Substitutions in a nanobody against a Streptococcus gallinaceus DUF1398 protein

The target was a DUF1398 domain-containing protein from Streptococcus gallinaceus, possibly a single domain of the full protein.

Target sequence: MFTLEAIQAAHAQFTGPDFLKLIQEFKKMGMKTNTVDIESELVSYAIADEVLQTEGLKVRGSVANVANQTAAQVDLARHQEGQTDFQTFCDDMAAAGIYKWVIDLEKMTCTYYDKANQPVIAEVIPGGE

Starting nanobody sequence: QVQLVESGGGLVQPGGSLRLSCAASGSDFIFNIMGWYRQAPGKQRELVAHIGPYGRTKYADSVKGRFTISRDNAKNTVYLQMNSLKPEDTAVYYCNERAGGWPIYYPNDDGGYDSWGQGTQVTVSS

The site combined hydrophobic target residues from helices (Phe19, Leu20, Leu22, Phe86) and strands (Trp101, Ile103) with a loop running from Phe14 to Pro17, a polar stretch from His79 to Glu81, and a loop around Pro126. Both chains are numbered sequentially, so nanobody positions follow no antibody scheme. All structures here were modeled, and every effect on binding is a prediction drawn from them, not a measurement. Each mutant was built on and compared with the working design, the best one up to that point.

Tyr54Phe, in CDR2, was predicted to be neutral and was not kept. Both rings lay against the target's Gln80 and Pro126, which suggested that the tyrosine hydroxyl contributed little.

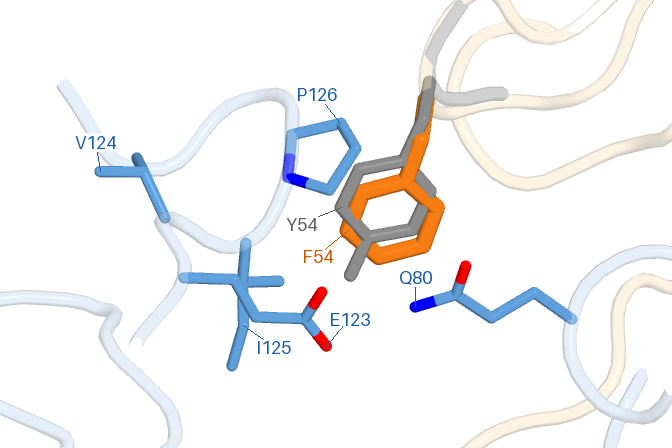
Tyr54Phe near target Gln80 and Pro126, with the old side chain gray, the new one orange and target residues blue. Throughout, dashed lines are the polar contacts of just the one model drawn; the discussion ignores those that don't recur across predictions.

Asn32Phe, in CDR1, was predicted to improve binding and became the working design. The asparagine had no stable contact, whereas phenylalanine rested on target Pro17. Aromatic rings stack well on proline, a plausible source of the gain. Elsewhere, binder Pro53 reached target Pro126, while binder Pro103 lost its packing on target Phe89 and Trp101.

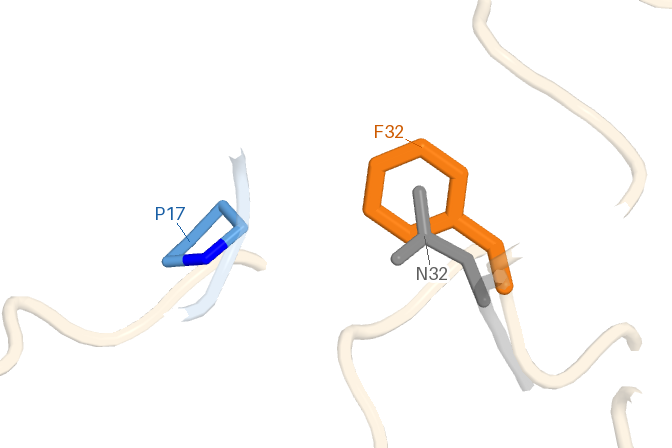
Asn32Phe beside target Pro17.

Gly100Gln with Tyr106Trp, both in CDR3, gave a predicted loss and was dropped. Glutamine packed on target Gln80, which glycine had only grazed, and tryptophan added target Phe19 to the tyrosine's contacts with Thr15, Gly16 and Leu22. However, binder Phe31 came away from Phe19, and Pro53 and Tyr54 lost contacts with target Pro126 and Glu123, respectively. The added bulk may have displaced other parts of the interface, though neither substitution was tested alone.

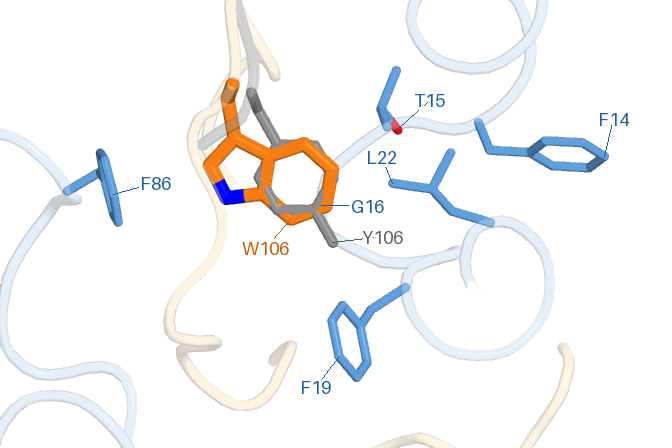
Tyr106Trp among target Thr15, Gly16, Phe19 and Leu22.

Phe31Leu in CDR1 with Ala99Gln in CDR3 was superior by the score, and both were carried forward. Leucine kept the contact with target Leu20 but gave up Phe19. Alanine had scarcely reached the target, while glutamine lay against its Gly16. Binder Trp102 and the backbone of Asp110 also gained hydrogen bonds to the Gly16 backbone. A closer fit to this loop may explain the gain, which could not be assigned to either substitution.

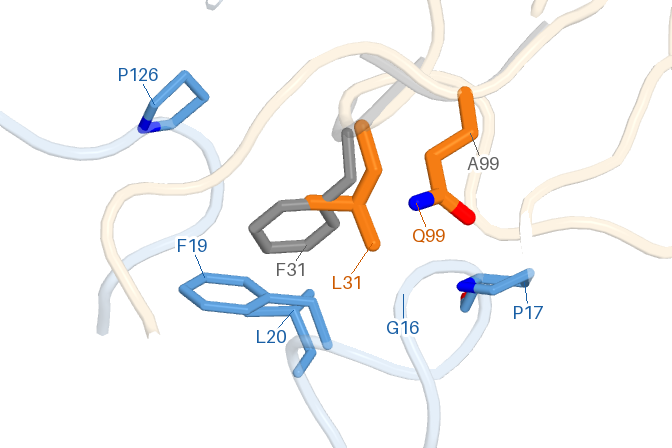
Phe31Leu and Ala99Gln with target Gly16, Pro17, Phe19 and Leu20.

Gln99Ile with Gly101His, in CDR3, was predicted to impair binding severely and was discarded. Gln99 had touched target Gly16, and Gly101 had made a backbone-to-backbone hydrogen bond with target His79. The mutant could not be placed reliably on the target, so its contacts were unknown. Glycine permits close backbone approaches that histidine might obstruct, but the branched isoleucine could also have been responsible.

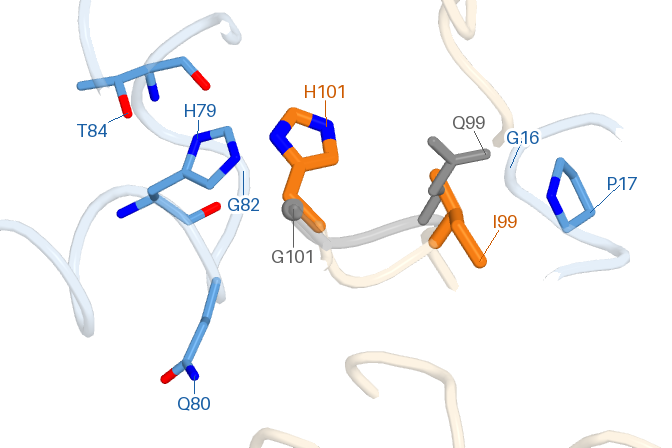
Gln99Ile and Gly101His near target Gly16, Pro17, His79 and Gln80.

For Tyr54Leu with Arg56Phe, in CDR2, predicted affinity was far lower, and the working design stood. Tyr54 had covered target Gln80 and Pro126, while Arg56 had packed on Ala77 and hydrogen-bonded to Gln80. No trustworthy complex emerged for the mutant. Phenylalanine cannot supply that hydrogen bond and leucine lacks a flat ring, so either change might have mattered.

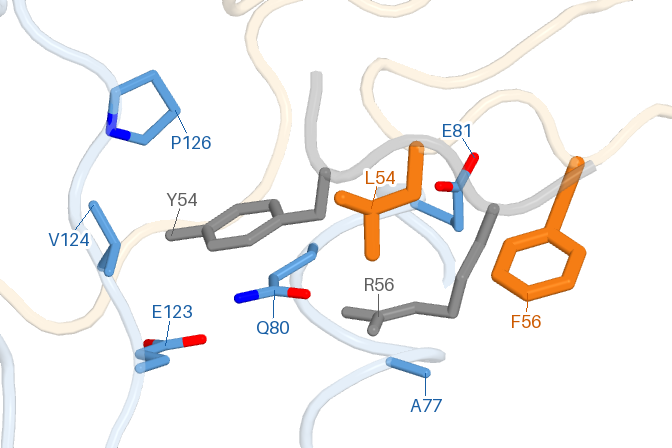
Tyr54Leu and Arg56Phe near target Ala77, Gln80 and Pro126.

Ile104Thr with Tyr105Glu, in CDR3, brought a large predicted loss and was rejected. Isoleucine had packed against target Phe19, Leu22 and Ile103; threonine kept only Ile103 and hydrogen-bonded to Asn34. Tyrosine had spanned target Val43, Gly56, Leu57 and Phe86, of which glutamate retained only Phe86. Polar groups probably suited this greasy surface poorly, and a new salt bridge from binder Arg56 to target Glu123 did not compensate.

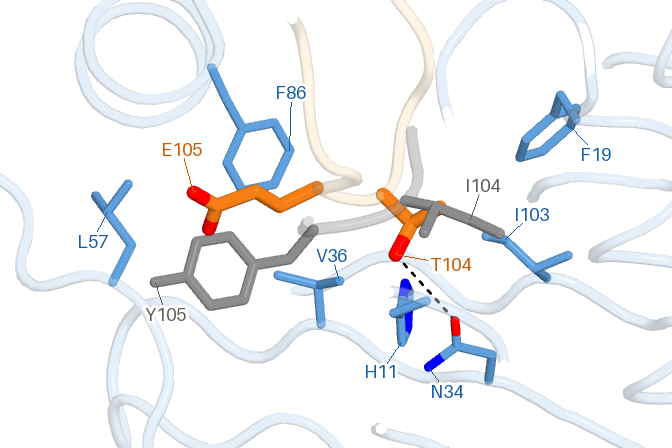
Ile104Thr and Tyr105Glu among target Phe19, Asn34, Leu57, Phe86 and Ile103.

Leu31Val, in CDR1, was predicted to be beneficial and joined the working design. Valine touched target Leu20 just as leucine had, so its own contacts did not explain the gain. Binder Ile30 now reached target Gly127, and Gly101 gained a backbone hydrogen bond with target Gln80. The smaller side chain may have let the loops settle closer.

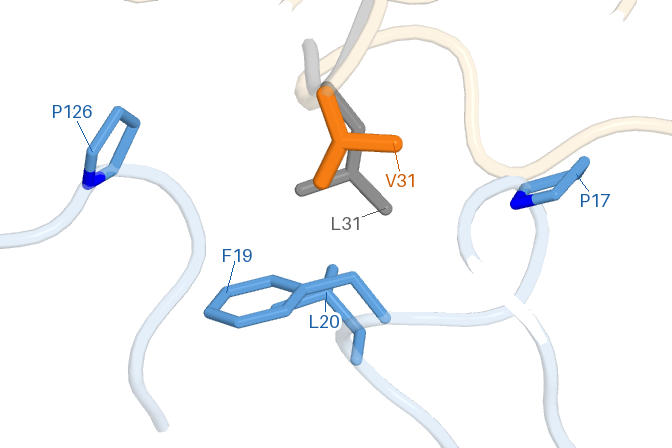
Leu31Val near target Pro17, Phe19 and Leu20.

Ile104Ala with Pro107Gly, in CDR3, was far inferior by the score and was set aside. Alanine lost the isoleucine's packing on target Phe19 and Leu22 and only brushed Ile103. Glycine replaced the proline's packing on target His11 with a backbone hydrogen bond. Binder Asp28 also lost a salt bridge to target Lys21. An unfilled hydrophobic space and a floppier loop were both plausible causes.

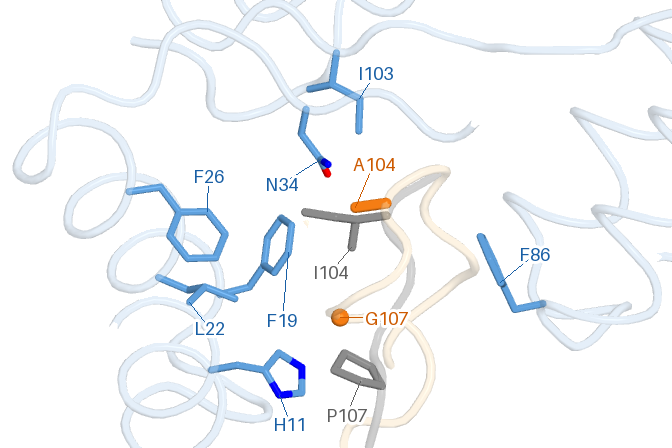
Ile104Ala and Pro107Gly with target His11, Phe19, Leu22 and Ile103.

Trp102Ser with Tyr105Gly, in CDR3, was predicted to be strongly deleterious and was not retained. Serine preserved the backbone hydrogen bond to target His79 but not the tryptophan's packing on Phe19 and Pro126. Glycine left target Val43, Gly56 and Leu57 and hardly met Phe86. Removing both rings presumably exposed much nonpolar surface, a cost that the surviving hydrogen bond could not offset.

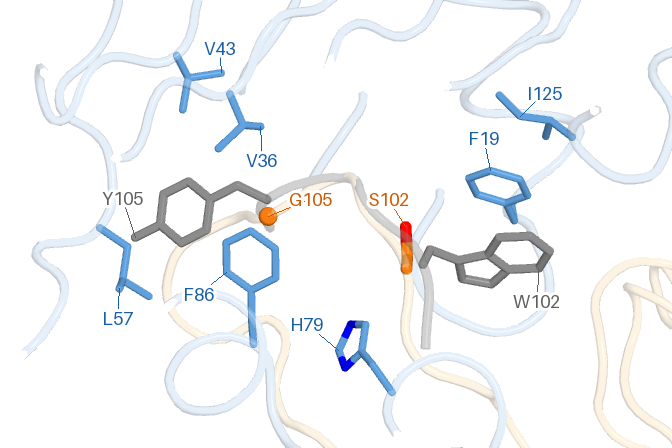
Trp102Ser and Tyr105Gly near target Phe19, Val43, Leu57, His79 and Phe86.

Tyr105Gly with Pro107Gly also gave much lower predicted affinity, leaving the working design unchanged. Position 105 again lost nearly all its packing, and glycine at 107 had no lasting contact where proline had rested on target His11. The backbone hydrogen bond from binder Asp110 to target Gly16 disappeared too. Keeping Trp102 and Ile104 was thus not enough, perhaps because the glycines both removed packing and loosened CDR3.

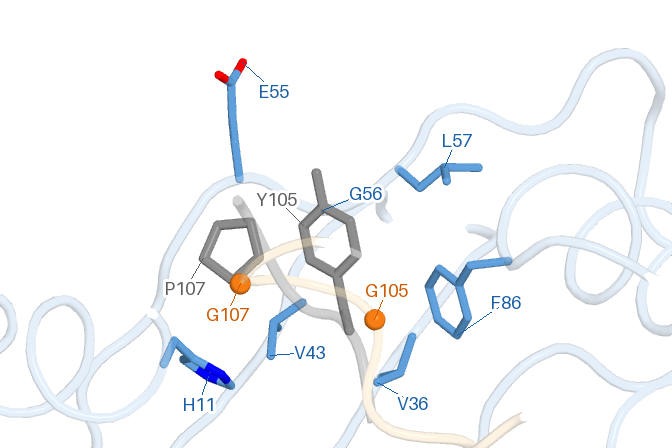
Tyr105Gly and Pro107Gly near target His11, Val43, Leu57 and Phe86.

Tyr106Leu with Asp110Thr, in CDR3, gave a predicted gain, and the pair entered the working design. Leucine kept target Thr15 but released Gly16 and Leu22, and threonine lacked the backbone hydrogen bond that Asp110 had made with Gly16. These losses did not account for the result. The benefit may have come from rearrangement, since binder Ile30, Val31 and Trp102 gained packing on target Leu20, Pro17 and Gly16, respectively, although Gln99, Pro103 and Tyr105 lost some. Together with the tryptophan mutant, this hinted that position 106 needed no large ring, but it was never changed alone.

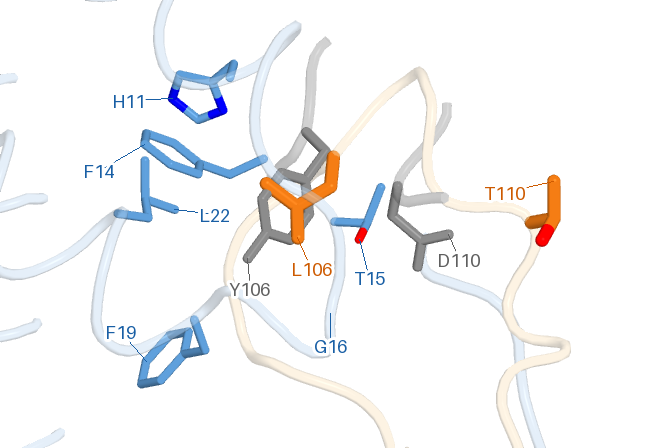
Tyr106Leu and Asp110Thr beside target Thr15, Gly16 and Leu22.

Tyr54Lys in CDR2 with Ile104Asp in CDR3 was predicted to impair binding greatly and was discarded. Tyr54 had by then packed on target Gln80, Glu123, Ile125 and Pro126, and Ile104 on Leu22 and Ile103. The mutant yielded no dependable binding mode. Burying aspartate among hydrophobic residues would be costly, in line with the threonine and alanine mutants, though the loss of the ring at 54 may have contributed.

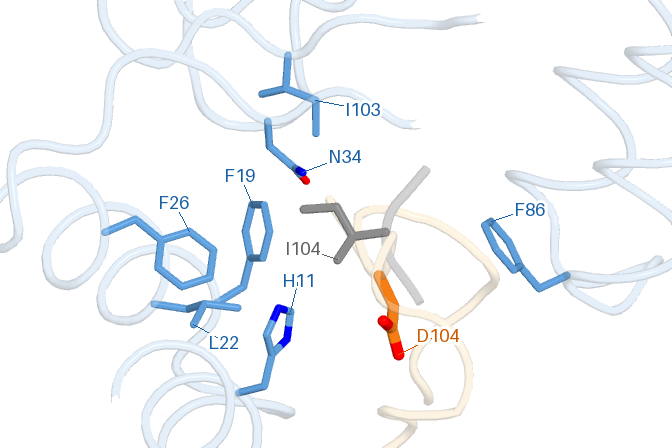
Ile104Asp among target Phe19, Leu22, Phe26 and Ile103.

Tyr113Ile, in CDR3, was predicted to be deleterious and was not kept. Tyrosine had packed on target Pro17, which isoleucine failed to contact consistently. Binder Val31 also left Pro17, Asn108 lost its hydrogen bond to the backbone of target Ala12, and the salt bridge from Asp28 to target Lys21 broke. Hydrophobicity alone seemed insufficient here without the reach and flat face of a ring.

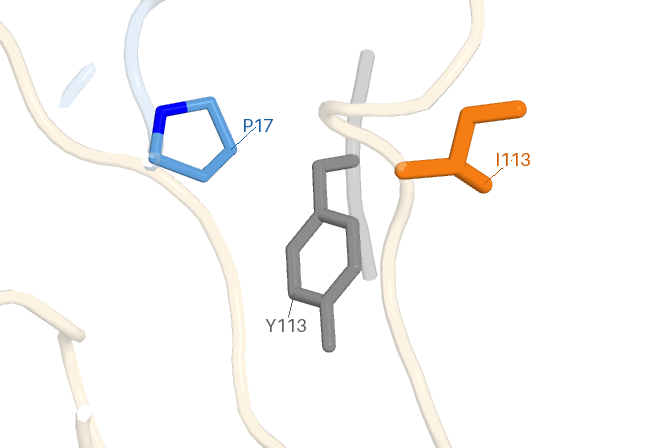
Tyr113Ile beside target Pro17.

Ile33Leu in CDR1 with Tyr105Arg in CDR3 produced a large predicted loss and was dropped. Leucine touched target Glu81 as isoleucine had. Arginine kept the tyrosine's backbone hydrogen bond to target His11 and its packing on Phe86, and added Leu57. Local contacts therefore offered little explanation, although binder Asp28, Ile30 and Val31 lost their contacts with target Lys21, Leu20 and Pro17. A charge at 105 may have been unfavorable on this nonpolar patch, as with glutamate, but an effect of Ile33Leu could not be excluded.

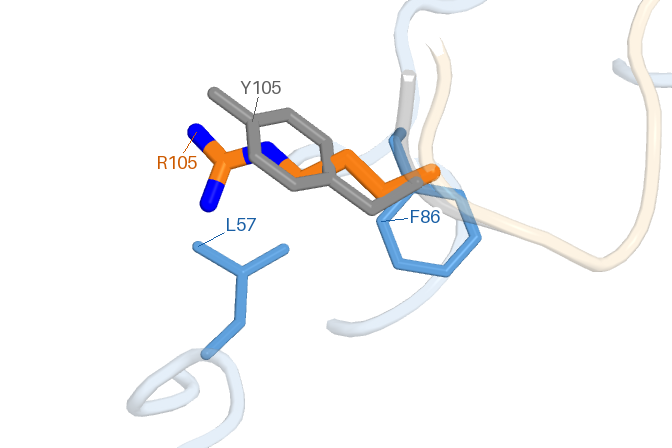
Tyr105Arg against target Leu57 and Phe86.

Ile30Leu in CDR1 with Tyr113Arg in CDR3 was inferior by the score and was not adopted. Leucine kept target Leu20 and added Pro126, whereas arginine only skimmed Pro17, and binder Asp28 again lost its salt bridge to target Lys21. Given the result for Tyr113Ile, removal of the ring was the likelier cause.

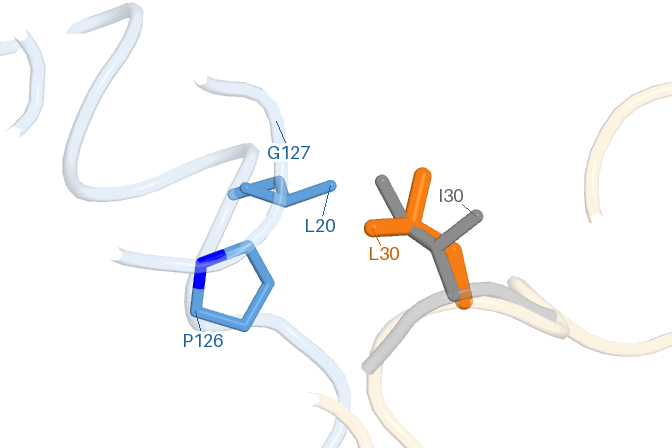
Ile30Leu near target Leu20, Pro126 and Gly127.

The best design overall carried Phe31Val, Asn32Phe, Ala99Gln, Tyr106Leu and Asp110Thr. It was far superior to the starting nanobody by the score, and its interface was modeled with confidence.

Final sequence: QVQLVESGGGLVQPGGSLRLSCAASGSDFIVFIMGWYRQAPGKQRELVAHIGPYGRTKYADSVKGRFTISRDNAKNTVYLQMNSLKPEDTAVYYCNERQGGWPIYLPNDTGGYDSWGQGTQVTVSS

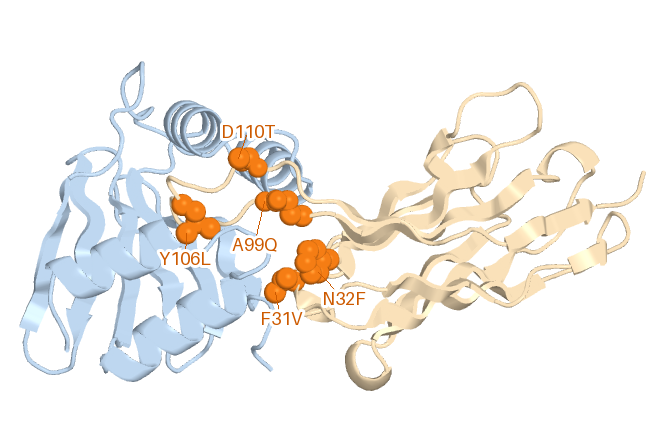
The final complex, with the target pale blue, the binder pale orange and side chains differing from the start as orange spheres.

The predictions favored a binder with a hydrophobic CDR3 core: Trp102 against target Phe19 and Pro126, Ile104 against Leu22 and Ile103, Tyr105 on Phe86, and Pro107 on His11. They also favored aromatic rings at binder positions 32 and 113 around target Pro17, and a compact aliphatic residue at 31 beside target Leu20. Either tyrosine or phenylalanine served at 54. Polar anchors in the best model included the backbone of binder Gly101 with target His79 and Gln80, Arg56 with Gln80, and Asp28 with Lys21. Gln99, Leu106 and Thr110 were favored only as members of pairs.

The changes to avoid, by these predictions, were small, polar or charged replacements at 102, 104 and 105, glycine at 107, and loss of the ring at 54 or 113. Added bulk at 100, 101 or 106 was also suspect. Most of these warnings came from paired substitutions, so they identified sensitive regions more firmly than individual residues.